# Reshaping a nanobody against an actinomycete polyketide cyclase family protein

Target sequence: MAHVDVSQEIGANQEDTWKVFSDLNSFEKWLTIHDKWYGEPPTDLTVGSTFTEQATIMGMSNKIDWVVEEFNAPSNMKISGKGLAGAQITFDLSVDPVSDTTSTASIVADFTGQMVVGAIGAAIERASDKECKASLEKLNELVS

Starting nanobody: EVQLVESGGGLVQAGGSLRLSCVASGITIEDTFMAWYRQPPGNERDWVATILEEDTLEADSVKGRFTVSRDNAKNTLYLQMNSLEPEDTATYYCWDDESDIWGQGTLVTVSS

In silico complex, binder last:
């Protein structure tokens, strides 16, 4: 199993950060692993919403069919899908309030399956940690 | 200067086999994260297979037909392609994670 849990303070309040963080069309601006959406992603998300992403990590491109598992605006969205070699992937994107002008954005990601063991699994975990940290830095630049 | 040079491409009948090579110079590829990609004509580059240390992973579309391997003594990455299909027609590229360097590619054409 591979696990990533990263957070960063954002120079915008919870609501303003959430509007960008949860906007699938904004991913191309801040989410470093995001390549493209297949078709137009939905703009009104609820539990059960689906969308298909091409994402790349360590040069490995994945086509992922995501399903929204949790959607609690303005606090979190959890999505799940299957990636390379049938690996199960979850992302939990959350925003915690800090002040009227700041918030904390977090990404918690889990990867399970046979491909995420051994040396390749460790490399994927390390790369995912790096990409998620870089993505939160870009999110902060975008909303602050 | 770091270079990756692919070779072994060519024209092959469906059901046939080819072995691609990627010779690295300017870096040592022992135990490093490396991958093969392919770009079908008029399409985007697709991931094919990855190796790190002795562990390998292949895309679902090629699993069971393609095998990635490495000869550390020759500083060379290989892709053994069996049971080739016309859909495998593409330019194949070698990639190294540490240097973020791509090779120039080798064309594989699979005829029906």

Our target was an Actinomycetes protein of the polyketide cyclase / dehydrase and lipid transport family, possibly a single domain of it. Every structure and outcome here was computed, so treat the effects as plausible predictions that no experiment has checked. Residues are numbered sequentially along each chain, without an antibody numbering scheme.

The site was mostly nonpolar. Around target Met58, Gly59 and Met60 sat the nanobody's Phe33, from the CDR1 loop, Trp95, from CDR3, and Tyr37 and Trp47, from the framework. Trp47 also reached target Leu84. CDR2 faced target Met115, in a loop, and Ala119 and Ile120, in a helix that continued through Ala123.

## 1. Positions 33 and 99

We began with two nanobody mutations, phenylalanine 33 to tyrosine and serine 99 to asparagine. Phe33 had rested against target Met58, Met60 and Ala123, while Ser99, in CDR3, had no lasting contact.

This mutant ranked higher and became the running best. Tyr33 stayed against target Met58 and formed a hydrogen bond to its backbone, while Asn99 found no steady partner. The added hydroxyl was the likelier cause, although neither mutation was tested alone.

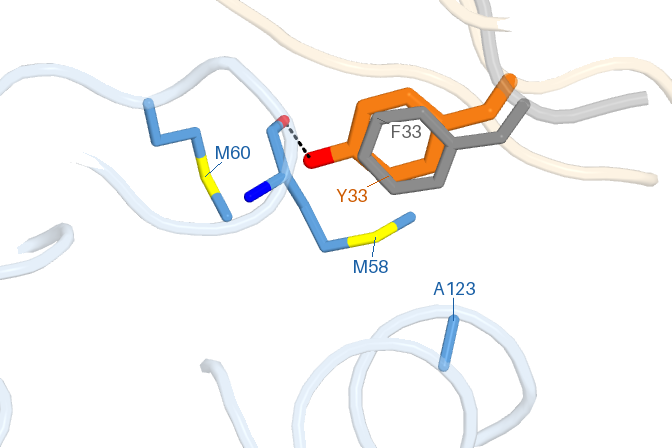
Phenylalanine 33 to tyrosine, with the old side chain gray, the new one orange, and target Met58, Met60 and Ala123 blue. These views use one predicted model apiece and draw its polar contacts as dashes; the description keeps to bonds found in a majority of the models.

## 2. Positions 33 and 55

Next came tyrosine 33 to tryptophan and, in CDR2, aspartate 55 to histidine. Tyr33 had bonded to target Met58, and Asp55 to the backbone of target Ala119 while touching Ile120.

The pair was predicted to impair binding severely, and no reliable arrangement of the complex emerged. Replacing two hydrogen-bonding groups with larger rings may have loosened both ends of the site.

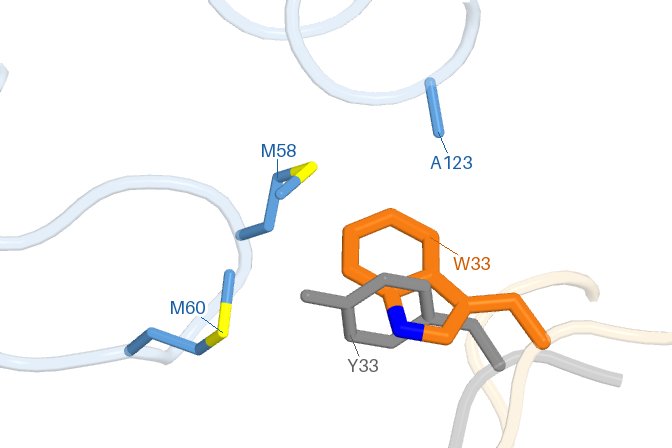
Tyrosine 33 to tryptophan, beside target Met58, Met60 and Ala123.

## 3. Position 33

What about tyrosine 33 to aspartate? The tyrosine had offered target Met58 both a ring and a hydrogen bond.

The mutant ranked far lower and could not be placed with confidence. Aspartate was probably too short to make the same bond, and its charge a poor match for a methionine surface.

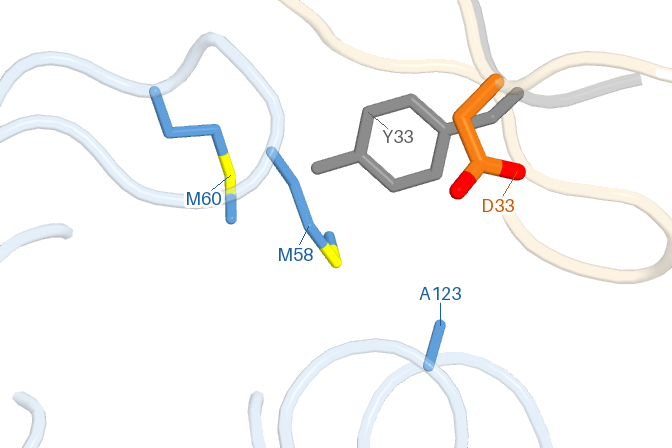
Tyrosine 33 to aspartate, with target Met58, Met60 and Ala123.

## 4. Position 97

Over in CDR3, the mutation was aspartate 97 to tyrosine. Asp97 had only grazed target Met58.

This was predicted to improve binding, and Tyr97 joined the running best. Its ring lay against target Met58, plausibly giving that flexible, sulfur-containing side chain a broad surface that a small carboxylate could not supply.

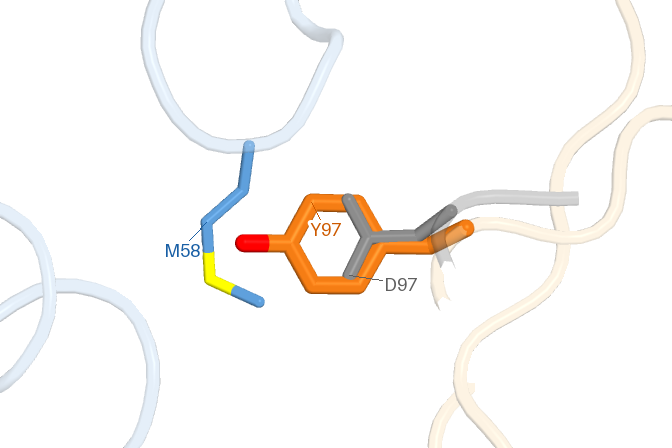
Aspartate 97 to tyrosine, next to target Met58.

## 5. Position 57

Back in CDR2, we had leucine 57 to isoleucine. Leu57 had leaned on target Met115.

The ranking hardly moved, so the running best kept leucine. Ile57 touched target Ile120 as well as Met115, but these equally sized nonpolar residues apparently did much the same job.

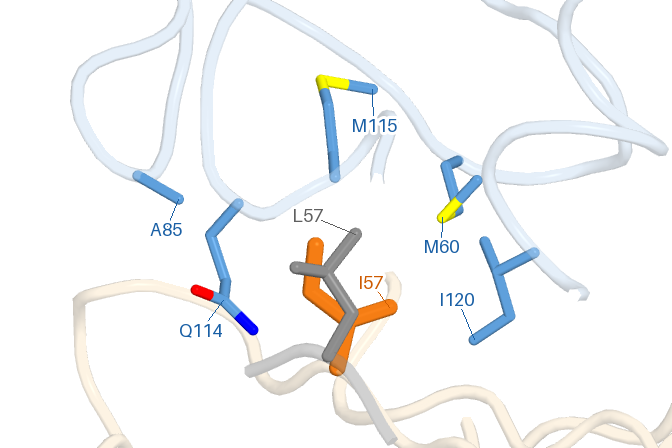
Leucine 57 to isoleucine, among target Met60, Ala85, Met115 and Ile120.

## 6. Position 57

The same position then went from leucine 57 to serine, again replacing the side chain that met target Met115.

By the score, serine was far inferior. With no trustworthy placement we had no contacts to read, but a small polar residue would probably leave this greasy patch uncovered.

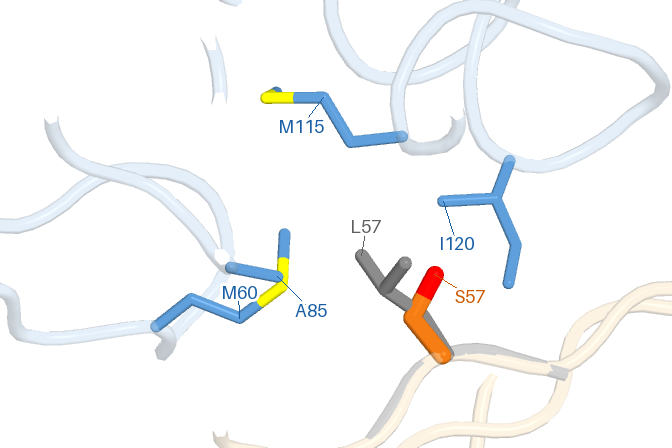
Leucine 57 to serine, overlaid on the earlier design's pose, with target Met60, Ala85, Met115 and Ile120.

## 7. Positions 33 and 97

This mutant combined tyrosine 33 to serine with tyrosine 97 to threonine. Both rings had touched target Met58, and Tyr33 had also bonded to its backbone.

It ranked far below the running best, and its position on the target was uncertain. Both replacements kept a hydroxyl, suggesting that the ring's reach or surface mattered at one position or both.

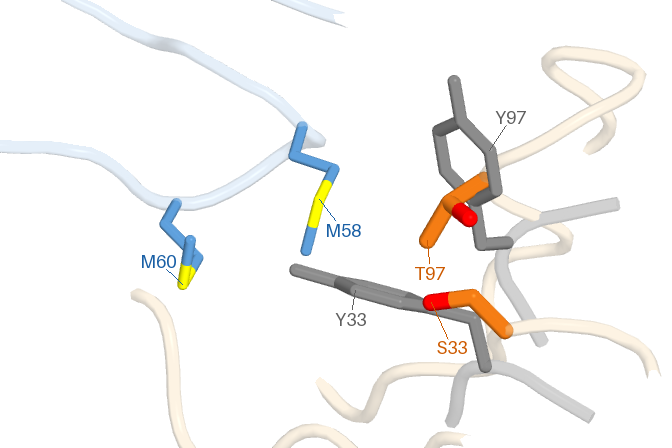
Tyrosine 97 to threonine and tyrosine 33 to serine, near target Met58 and Met60.

## 8. Position 54

Then came glutamate 54 to glycine. Although it belonged to CDR2, Glu54 had made no persistent contact with the target.

Predicted binding was about the same, and the mutation was not kept. Gly54 made no steady contact either, so the side chain here seemed to contribute little.

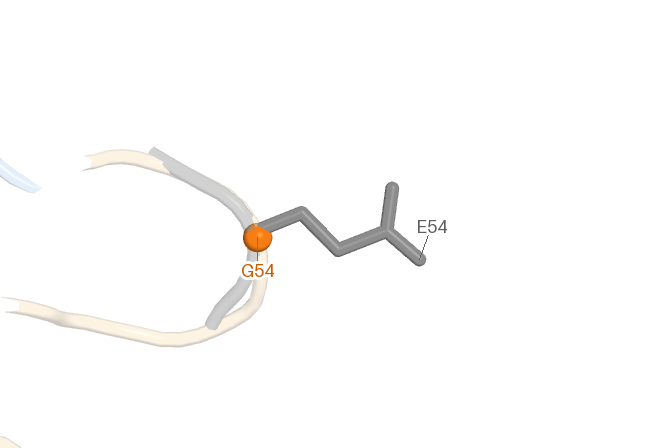
Glutamate 54 to glycine, with no target residue close enough to draw.

## 9. Positions 57 and 95

Leucine 57 to isoleucine returned, now alongside tryptophan 95 to alanine. Leu57 had touched target Met115, and Trp95 had covered target Met58 and Gly59.

The combination was superior by the score, and both mutations entered the running best. Ile57 reached target Leu84, Met115 and Ile120, while Ala95 had no regular contact. Elsewhere, Tyr33 gained contact with target Ala123, Trp47 with target Gly59, and Thr50 with target Met60.

Isoleucine alone had changed little, which pointed to the loss of tryptophan, by itself or in concert with Ile57. Removing that bulk may have let its neighbours settle closer.

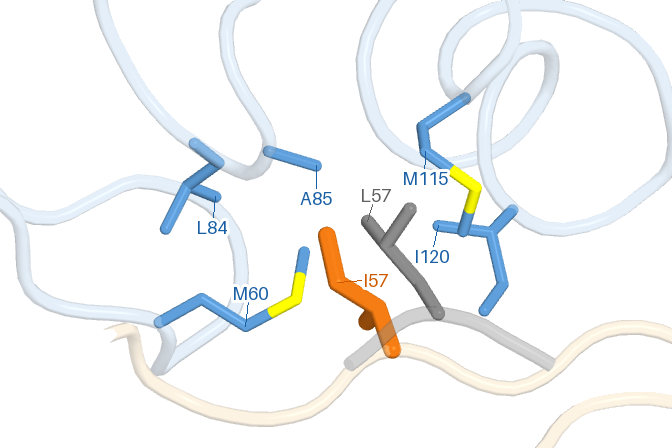
Leucine 57 to isoleucine, with target Met60, Leu84, Met115 and Ile120.

## 10. Positions 33 and 57

Here the mutations were tyrosine 33 to leucine and isoleucine 57 to leucine. Tyr33 had bonded to target Met58 and touched Ala123; Ile57 had met target Leu84, Met115 and Ile120.

The mutant ranked far lower. Leu57 kept the same partners, whereas Leu33 touched only target Met58, without the hydrogen bond. That made position 33 the likelier cause, though the pairing could not prove it.

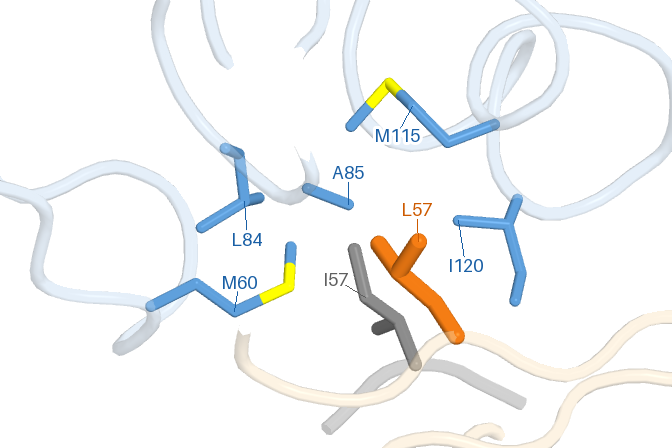
Isoleucine 57 to leucine, among target Met60, Leu84, Met115 and Ile120.

## 11. Position 52

Now consider leucine 52 to valine. This CDR2 leucine had sat against Ala119 and Ile120 on the target's helix.

The mutation was predicted to impair binding greatly. Val52 kept both partners, so the local contacts did not explain it. Farther away, however, target Met58 lost its hydrogen bond with Tyr33 and its contact with nanobody Glu98. Perhaps the shorter side chain reached the helix only by shifting the whole nanobody.

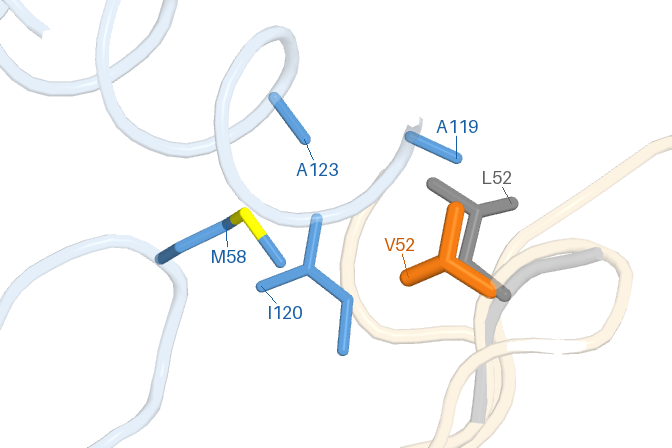
Leucine 52 to valine, beside target Met58, Ala119, Ile120 and Ala123.

## 12. Positions 33 and 55

Tyrosine 33 to tryptophan appeared again, this time with aspartate 55 to valine. Tyr33 had engaged target Met58 and Ala123, and Asp55 by now bonded to the backbone of both target Ala119 and Ile120.

The result was far inferior by the score. Trp33 spread across target Met58, Met60, Ile120 and Ala123, and Val55 touched target Ile120, but the hydrogen bonds at both positions vanished. Broader nonpolar contact apparently could not replace them.

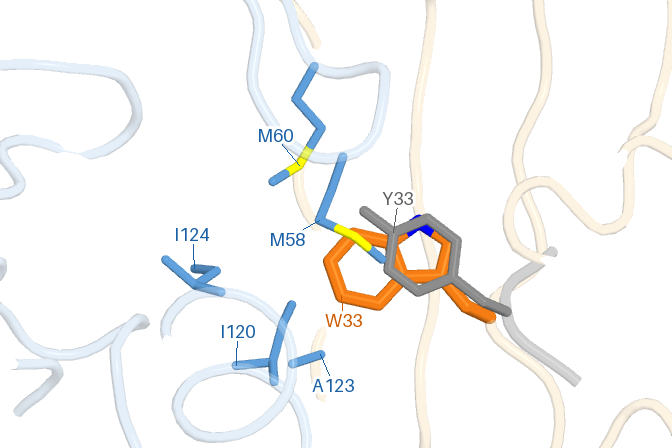
Tyrosine 33 to tryptophan, with target Met58, Met60, Ile120 and Ala123.

## 13. Position 33

A single mutation followed, tyrosine 33 to valine, replacing the residue that touched target Met58 and Ala123 and bonded to the Met58 backbone.

Valine ranked lower. It retained only the nonpolar contact with target Met58, while Tyr97 lost a hydrogen bond to target Gly59 and Glu98 parted from target Met58. Tyr33 may therefore have helped hold CDR3 in position too.

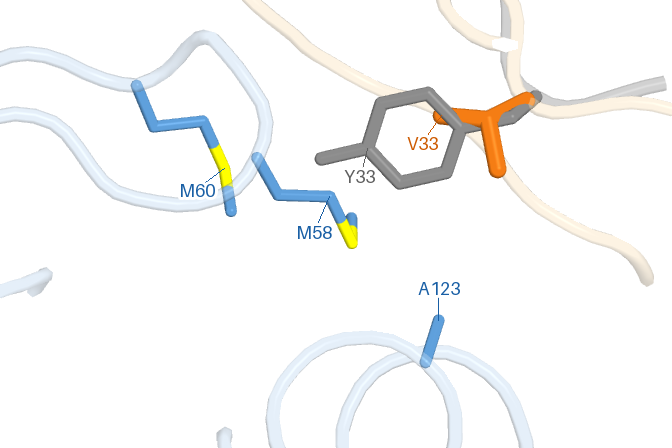
Tyrosine 33 to valine, near target Met58, Met60 and Ala123.

## 14. Positions 33 and 97

The next pair was tyrosine 33 to proline and tyrosine 97 to threonine. Both tyrosines had lain against target Met58, bonding to the target backbone at Met58 and Gly59 respectively.

Predicted binding was sharply impaired. Pro33 still touched target Met58, but Thr97 only brushed that residue and Gly59, and neither made a hydrogen bond. Nanobody Trp47, Asp55 and Glu98 also lost interactions, suggesting a disturbance across the interface.

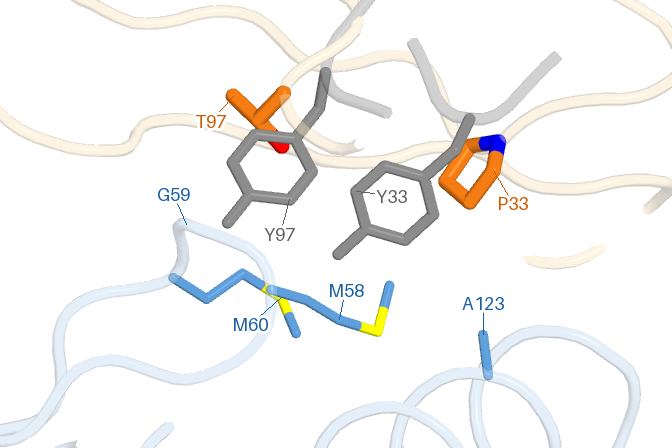
Tyrosine 33 to proline and tyrosine 97 to threonine, with target Met58, Gly59, Met60 and Ala123.

## 15. Position 97

How did tyrosine 97 to leucine fare? Tyr97 had covered target Met58 and Gly59 and bonded to the latter's backbone.

It ranked far lower. Leu97 scarcely reached target Met58, Thr50 and Glu98 lost their target contacts, and Asp55 lost its bond to target Ile120. Nonpolar character alone seemed insufficient without tyrosine's flat ring and distant hydroxyl.

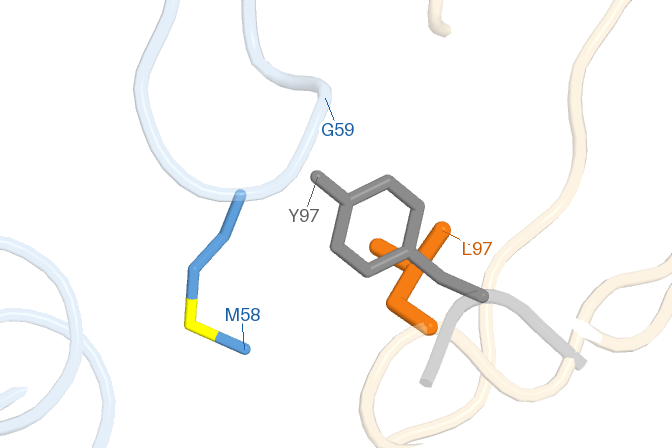
Tyrosine 97 to leucine, next to target Met58 and Gly59.

## 16. Positions 52 and 97

This mutant joined leucine 52 to glutamine with tyrosine 97 to leucine. Leu52 had contacted target Ala119 and Ile120, and Tyr97 target Met58 and Gly59.

It was far inferior by the score, with no dependable pose. Leu97 had already been costly alone, so we could not tell what the polar glutamine added.

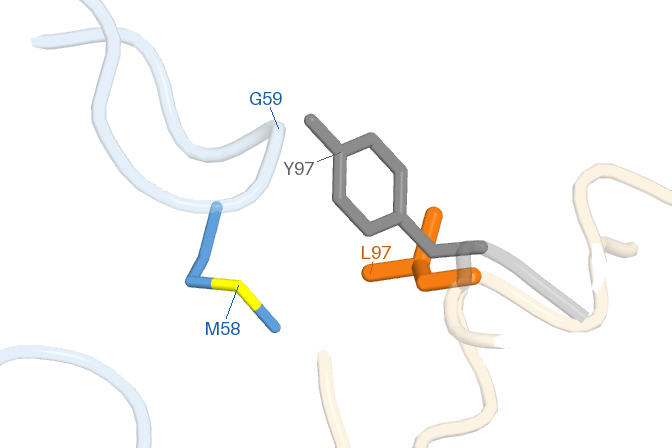
Tyrosine 97 to leucine, overlaid on the earlier design's pose, with target Met58 and Gly59.

## What this target wanted

The overall best was mutant 9, which ranked far above the start and carried Tyr33, Ile57, Ala95, Tyr97 and Asn99.

Final nanobody: EVQLVESGGGLVQAGGSLRLSCVASGITIEDTYMAWYRQPPGNERDWVATILEEDTIEADSVKGRFTVSRDNAKNTLYLQMNSLEPEDTATYYCADYENDIWGQGTLVTVSS

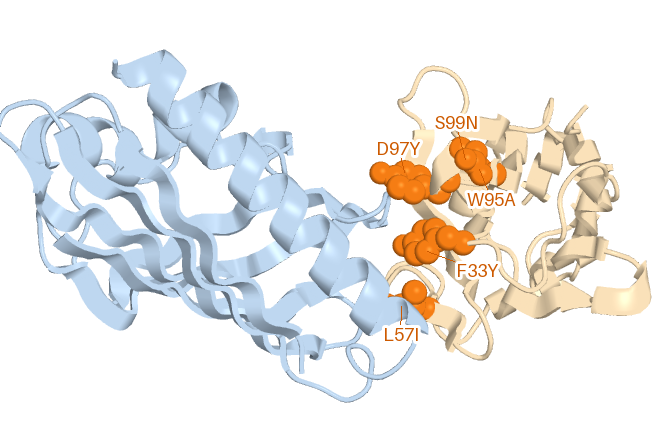
The final complex, with the target pale blue, the nanobody pale orange, and side chains that differ from the start as orange spheres.

The predictions favored a binder that covered the target's nonpolar side chains while hydrogen bonding to its backbone. Around target Met58 and Gly59, tyrosines at nanobody positions 33 and 97 did both, supported by Tyr37, Trp47 and Glu98, with Thr50 against target Met60.

Along the target's helix, they favored leucine over the shorter valine at nanobody position 52, and a sizeable nonpolar residue, isoleucine or leucine, at 57. Asp55 supplied the backbone hydrogen bonds there, although it was never mutated alone. At 95, alanine was preferred to tryptophan, at least alongside Ile57, while the side chain at 54 seemed dispensable.

The changes to avoid, by these predictions, were replacing Tyr33 or Tyr97, shortening Leu52, putting a small polar residue at 57, and trading backbone hydrogen bonds for extra bulk.